The target was an HTH hxlR-type domain-containing protein from Bacilli.

Target sequence: MKSETENNCLTGDYGFENIERLVTMIGGKWKIQIIYHLSGNPNIRYGQLKRKIPEVSHKILSAQLKDLEKDKLILRIEHDEVVPRVEYLLTELGRSLLPVYEVFGNWCDENKHIFRRVEI

Starting antibody Fv, numbered sequentially along the heavy (HC) and light (LC) chains: VH: EVQLVQSGAEVKKPGASVKVSCKASGYTFTDSYMHWVRQAPGQGLEWIGGIDPAIDFTKYRRKFQGRVTMTADTSTSTVYMELSSLRSEDTAVYYCTRVDLTKIPTYFDYWGQGTLVTVSS VL: DVQVTQSPSSLSASVGDRVTITCRSSQSLKGRFTPDDLSWYLHKPGKAPQLLIYGASNRASGVPDRFSGSGSGTDFTLTISSLQPEDFATYYCLQYYFSLFTFGQGTKVEIK

Backbone model:
Amino acid sequence: MKSETENNCLTGDYGFENIERLVTMIGGKWKIQIIYHLSGNPNIRYGQLKRKIPEVSHKILSAQLKDLEKDKLILRIEHDEVVPRVEYLLTELGRSLLPVYEVFGNWCDENKHIFRRVEI
Amino acid sequence: EVQLVQSGAEVKKPGASVKVSCKASGYTFTDSYMHWVRQAPGQGLEWIGGIDPAIDFTKYRRKFQGRVTMTADTSTSTVYMELSSLRSEDTAVYYCTRVDLTKIPTYFDYWGQGTLVTVSS
Amino acid sequence: DVQVTQSPSSLSASVGDRVTITCRSSQSLKGRFTPDDLSWYLHKPGKAPQLLIYGASNRASGVPDRFSGSGSGTDFTLTISSLQPEDFATYYCLQYYFSLFTFGQGTKVEIK
């Protein structure tokens, strides 16, 4: 059957461009942790998120959040108060990616042995 | 309190377009995602698509892709759904409804009153 | 797209009866990152749909406690413990998965 939807991200002459962009959007050490904590803590404040990922620097966390906002996966809410209060939530687009992370988790669970080798 | 107020009933001929509005009040407009759902006579509820007004992002059910356009005007807290190339099968009551992005899980919490669109020759 | 199958498509019941409606998804809705994004709605002609249950089991504000939701993953149930005259309506489940909302086909609950 021919339709506009048969031309997906992994087939035909599109190659791997869209999947590579997705990997860039969600890849790296910190973005999965940010998305995970947002998935369980809607409307979280910056400081609360930092405390949930204590090993990330403020500089890196801020940059990661800006990247996620640019990719429309999170929304930054700035409240107009004397001391600015900044909160983050997943957009509907961001929420739609959670099943992808679930698959990653399941694959890791099935293959735990390959990760114990690395103790650097 | 949250309210979603829709524009009035429309009668259209096949091939025309219709634009239905939904004005939101009682909440921060950009903390929510607005969706459209319809029910044709004798049929179930059918999700059409939605718009995130904060990031100018739309997602449509594949069936409507190419015929539906959703837009938002943040200055008036109003979303619009335009459906083109109307057919008699598009006769339905059209509802706007919202998802509150400050809450988990994802569900439609408030609904507009509905707008009857009748497509007949 | 995810398939959402609701059963039965209709049923007849008397006031006071216990009514059970099921909703089955072709994809598991719950995991470590994904909450159960399954909700239940009541719809009467001439009125907007009304939220009953969200997150599979949470009763919405103002919804009588005779309504309860249960299930997880792929199989979900709406239960009305003692059917009242105002409960004769069509009931829908709604699933959110991968940016898509999918309604079940509906279950019409009629007076016997």

All structures and binding changes here were predicted by computer, and none was measured experimentally.

The first mutant combined HC T106L with LC S99Y and was expected to be a much weaker binder than the starting design, which remained the reference. HC T106 had hydrogen-bonded to target R95, and LC S99 to target S96. Leucine has no hydroxyl and tyrosine holds its own much farther out, so both bonds may have been lost, though the mutant could not be placed reliably.

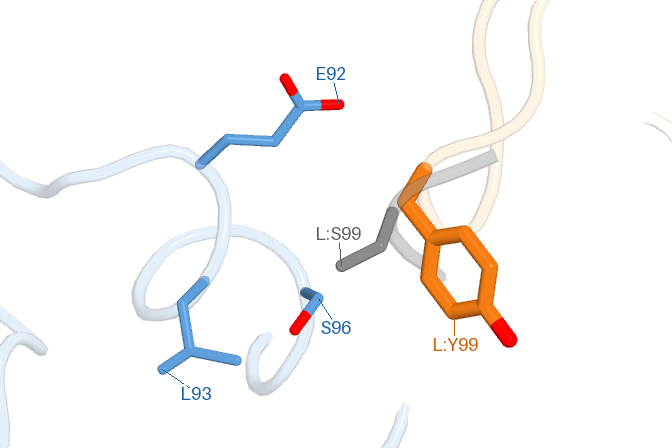
LC S99Y near target E92, L93 and S96, with the old side chain in gray, the new one in orange and target residues in blue. Only one of the repeated predictions is pictured each time, with dashes for its possible hydrogen bonds; the text follows the consensus of the predictions, so the two can differ.

HC Y33R gave a weaker predicted binder. The CDR-H1 tyrosine had rested against target E92. Arginine might seem a natural partner for glutamate, but no dependable binding geometry emerged, suggesting that the ring's packing was worth more than an opposite charge.

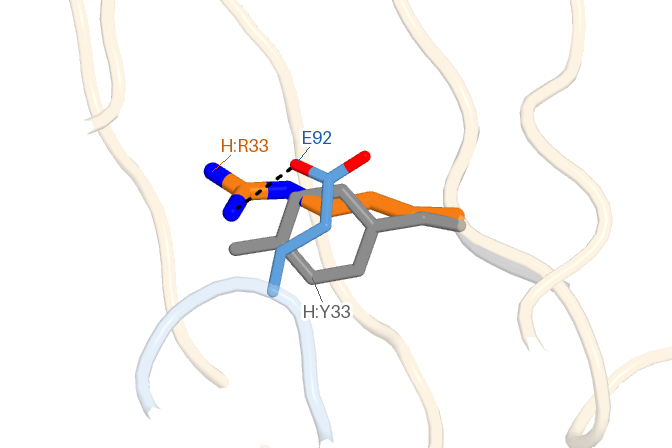
HC Y33R beside target E92.

With HC T102D and LC F33E, binding was expected to be far weaker. HC T102 had touched target N43, while LC F33 in CDR-L1 had nestled among target I32, Y36, L98 and Y101. A carboxylate probably suited that hydrophobic patch poorly, but the new pose was uncertain and neither mutation was tested alone.

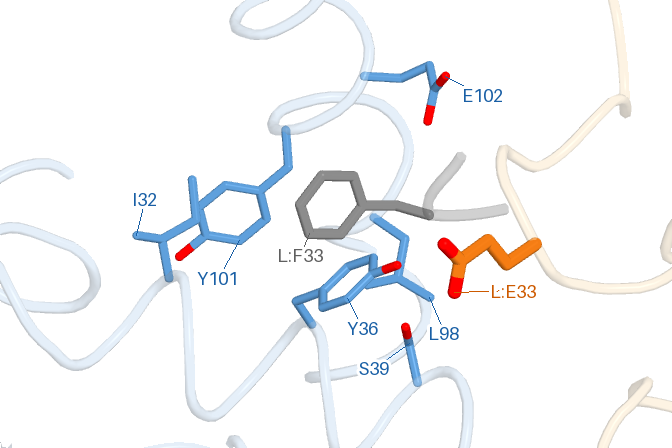
LC F33E overlaid on the reference pose, with target I32, Y36, L98 and Y101.

HC K103W was predicted to bind much more weakly. This CDR-H3 lysine had bonded to target R95 through its backbone, which tryptophan could also do, so that contact did not explain the loss. The bulky ring may have disturbed the loop, though there was no trustworthy pose to check.

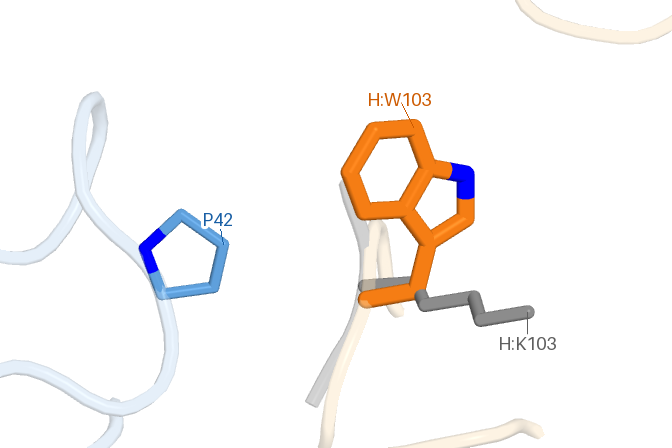
HC K103W superimposed on the reference pose near target P42.

Pairing LC F33K with LC Y96Q produced a much weaker expected binder, with no well-defined placement. Lysine put a charge where phenylalanine had met the hydrophobic patch, and glutamine replaced a CDR-L3 tyrosine that had bonded to the backbone of target E92. Both charges at LC 33 had now fared badly, consistent with a need for nonpolar packing, although each came with a second mutation.

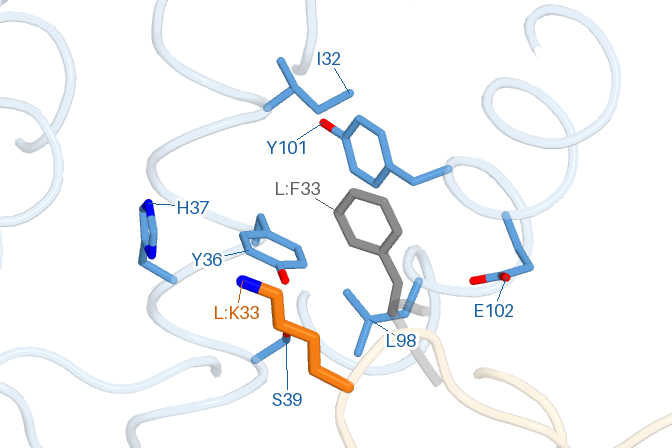
LC F33K laid over the reference pose among target I32, Y36, L98 and Y101.

HC I104V plus HC T106Y was expected to bind about as well as the reference and was not kept. The smaller valine retained target P42, lost target S39 and G40, and added a backbone bond to target R95. Tyrosine leaned against that arginine instead of bonding to it, and hydrogen-bonded to target E92. Nearby, HC D52 gained contacts while HC H35 and HC L101 lost some, so the changes may have cancelled out.

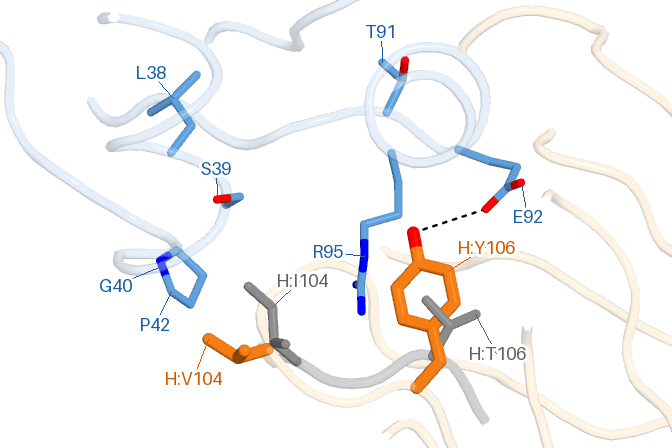
HC I104V and HC T106Y with target S39, G40, P42, E92 and R95.

The mutant carrying HC Y33A and HC L101D was predicted to be a weaker binder. Alanine removed the ring beside target E92, and aspartate replaced a leucine that had lain against target L89, T91 and E92. Lost packing and repulsion between the acids were both plausible causes, but the new contacts could not be established.

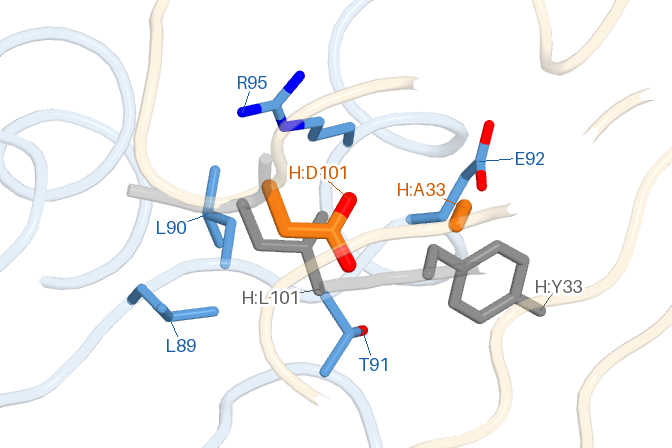
HC Y33A and HC L101D near target L89, T91, E92 and R95.

For HC T102E with HC I104G, the prediction was much weaker binding. These CDR-H3 residues had covered target S39, G40, P42 and N43, where a helix gives way to a loop. Glycine removed a packing side chain and glutamate added length and charge. Either could have hurt, and the model settled on no convincing pose.

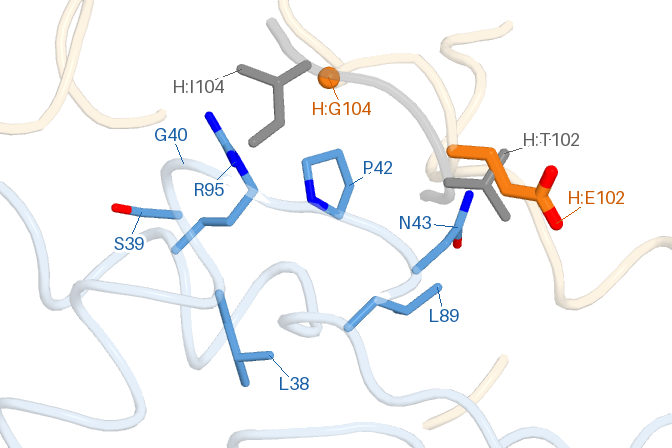
HC T102E and HC I104G beside target S39, G40, P42 and N43.

HC K103S together with LC S99T was expected to be a far weaker binder. The original residues had bonded to target R95 (through the backbone) and target S96, respectively. Both replacements could in principle do the same, so with the pose unresolved, the contacts offered no explanation. Two poor results involving HC K103 hinted that its side chain mattered.

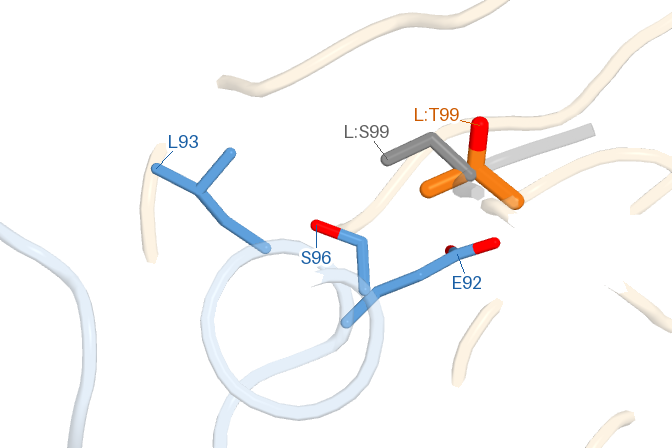
LC S99T near target E92, L93 and S96.

HC P105G with LC R32F was expected to be a stronger binder and became the reference. The proline had only grazed target R95, whereas glycine made a backbone hydrogen bond to it, perhaps helped by its flexibility. LC F32 gave up arginine's salt bridges to target E102 and D109 and its contacts with target G105 and N106, but kept the backbone bond to target E102 and settled against target Y36. Neighbouring LC F33 and LC T34 also gained contacts with target E102. This mutant alone could not show which mutation helped.

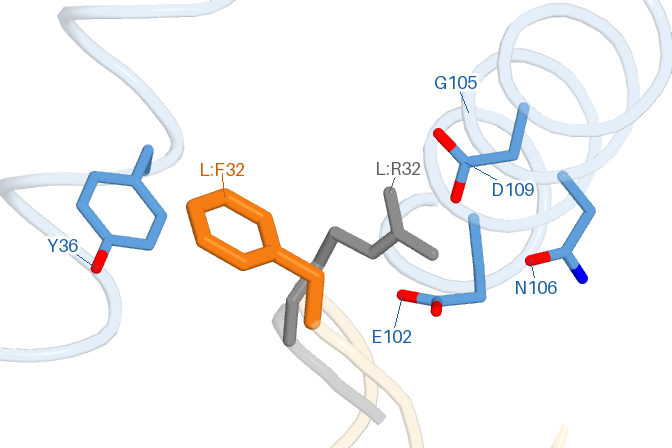
LC R32F with target Y36, E102, G105, N106 and D109.

Adding HC D31R gave a stronger predicted binder, and it was carried forward. The CDR-H1 aspartate had scarcely reached target I77, while arginine packed against it. No salt bridge appeared, so the benefit may have come from the longer side chain reaching a nonpolar strand residue.

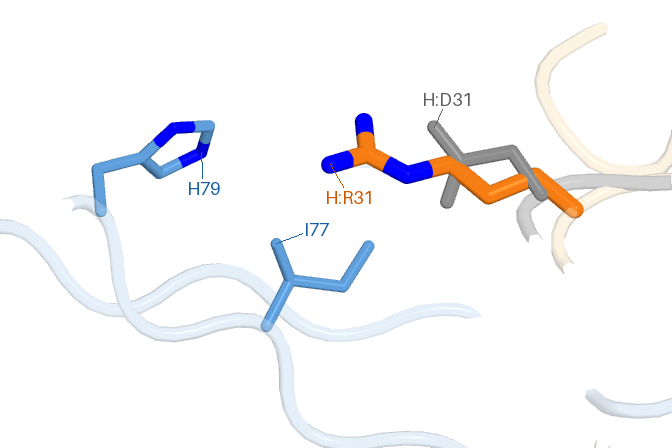
HC D31R beside target I77 and H79.

Combining HC H35F and LC F98P weakened the expected binding. Histidine had by then only brushed target E92, and phenylalanine found no consistent contact. In CDR-L3, proline kept target P99 but exchanged target V100 for S96. Either a stiffer loop or the loss of a polar group near the glutamate could have been responsible.

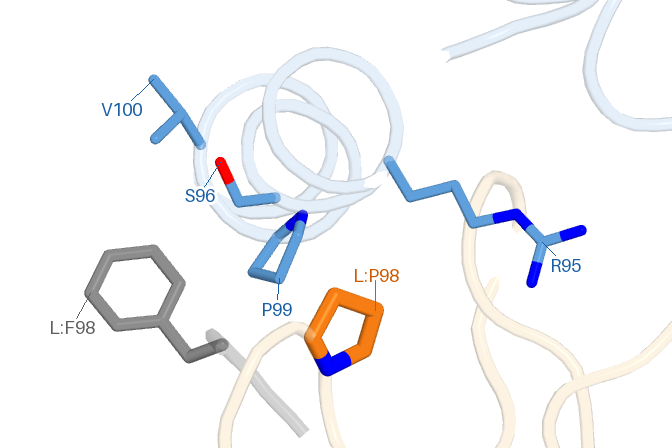
LC F98P near target S96, P99 and V100.

HC D52K was expected to be a much weaker binder. The CDR-H2 aspartate had made only glancing contact with target T91 and E92, and the lysine mutant had no reliable pose. As with HC Y33R, offering that glutamate a positive charge did not help, possibly because the long, charged side chain fitted poorly.

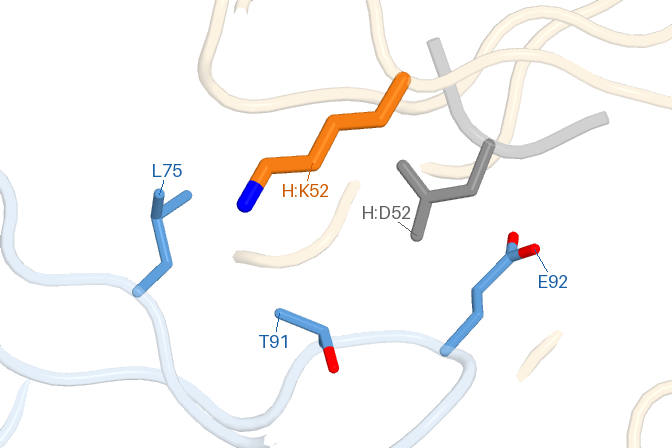
HC D52K with target L75, T91 and E92.

HC D52Q with LC F98N was predicted to bind more strongly and became the new reference. The neutral glutamine lay against target T91 and hydrogen-bonded to the backbone of target E92, while asparagine kept target P99 and let go of V100. HC F57 and LC S99 also gained contacts with target E92, whereas the backbone bonds from HC L101, K103 and G105 to target R95 disappeared. Closer engagement of the glutamate may have outweighed those losses, though neither mutation was isolated.

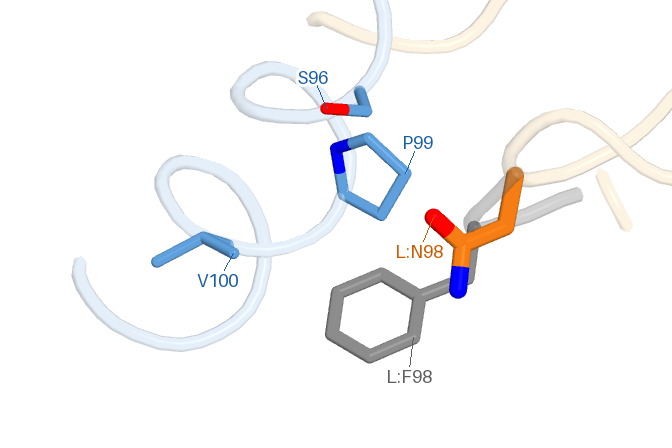
LC F98N beside target S96, P99 and V100.

With HC A54F, a weaker binder was expected. Alanine had fitted against target L75, but phenylalanine held no steady contact, suggesting too little room for a ring. The CDR-H3 backbone bonds to target R95 returned without rescuing the mutant, and LC S99 lost its packing against target E92.

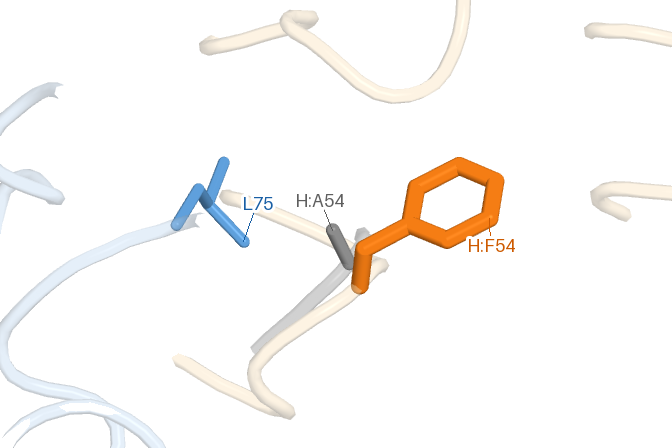
HC A54F next to target L75.

LC Y96F was predicted to be a far weaker binder. Removing just the hydroxyl cost the hydrogen bond to target E92, and the ring lay against target R95 and S96 instead. HC Q52 and HC F57 also lost interactions with target E92, although HC H35 and HC V99 gained some. The hydroxyl therefore seemed to help organize this whole region.

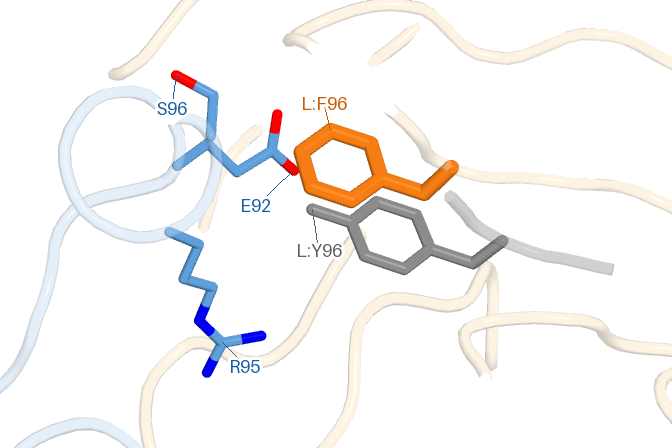
LC Y96F with target E92, R95 and S96.

The reversion LC F32R left expected binding essentially unchanged, so phenylalanine stayed. Arginine recovered its salt bridges to target E102 and D109 but lost target Y36, and both residues made the backbone bond to target E102. This suggested that HC P105G had driven their earlier joint gain, although the background had since changed.

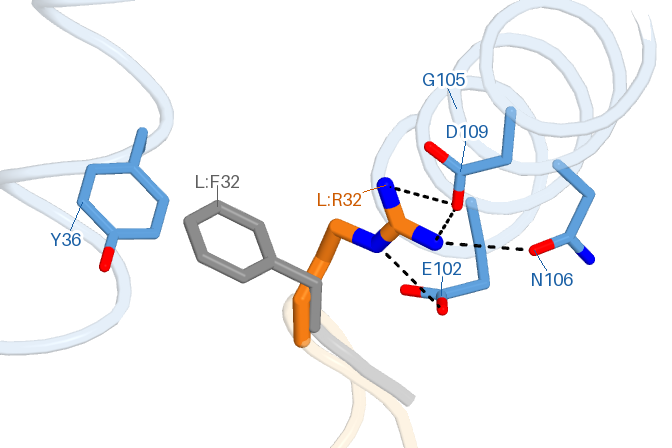
LC F32R near target Y36, E102, N106 and D109.

The best design carried HC D31R, D52Q and P105G with LC R32F and F98N, and was expected to be a much stronger binder than the start.

Final sequences: VH: EVQLVQSGAEVKKPGASVKVSCKASGYTFTRSYMHWVRQAPGQGLEWIGGIQPAIDFTKYRRKFQGRVTMTADTSTSTVYMELSSLRSEDTAVYYCTRVDLTKIGTYFDYWGQGTLVTVSS VL: DVQVTQSPSSLSASVGDRVTITCRSSQSLKGFFTPDDLSWYLHKPGKAPQLLIYGASNRASGVPDRFSGSGSGTDFTLTISSLQPEDFATYYCLQYYNSLFTFGQGTKVEIK

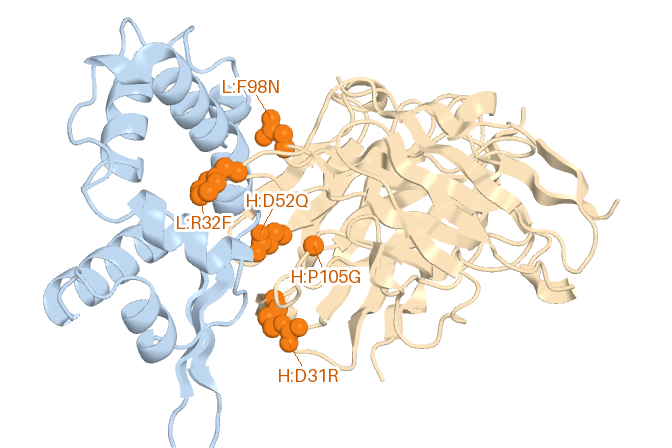
The final complex, with the target in pale blue, the binder in pale orange and side chains that differ from the start as orange spheres.

Overall, the predictions favored surrounding target E92 with neutral hydrogen-bonding groups and aromatic rings: above all LC Y96 with its hydroxyl, alongside HC Q52, LC S99, HC Y33 and HC F57. They also favored a long side chain at HC 31 to reach target I77 and a small one at HC 54 beside target L75. Less directly, the paired mutations supported LC F33 on the hydrophobic patch around target Y36 and L98, nonpolar residues at HC 101 and 104, and glycine at HC 105. LC 32 accepted either phenylalanine or arginine. The changes to avoid were positive charges at HC 33 or 52, bulk at HC 54 and loss of the LC Y96 hydroxyl, and probably also a charge at LC 33 or replacement of HC K103.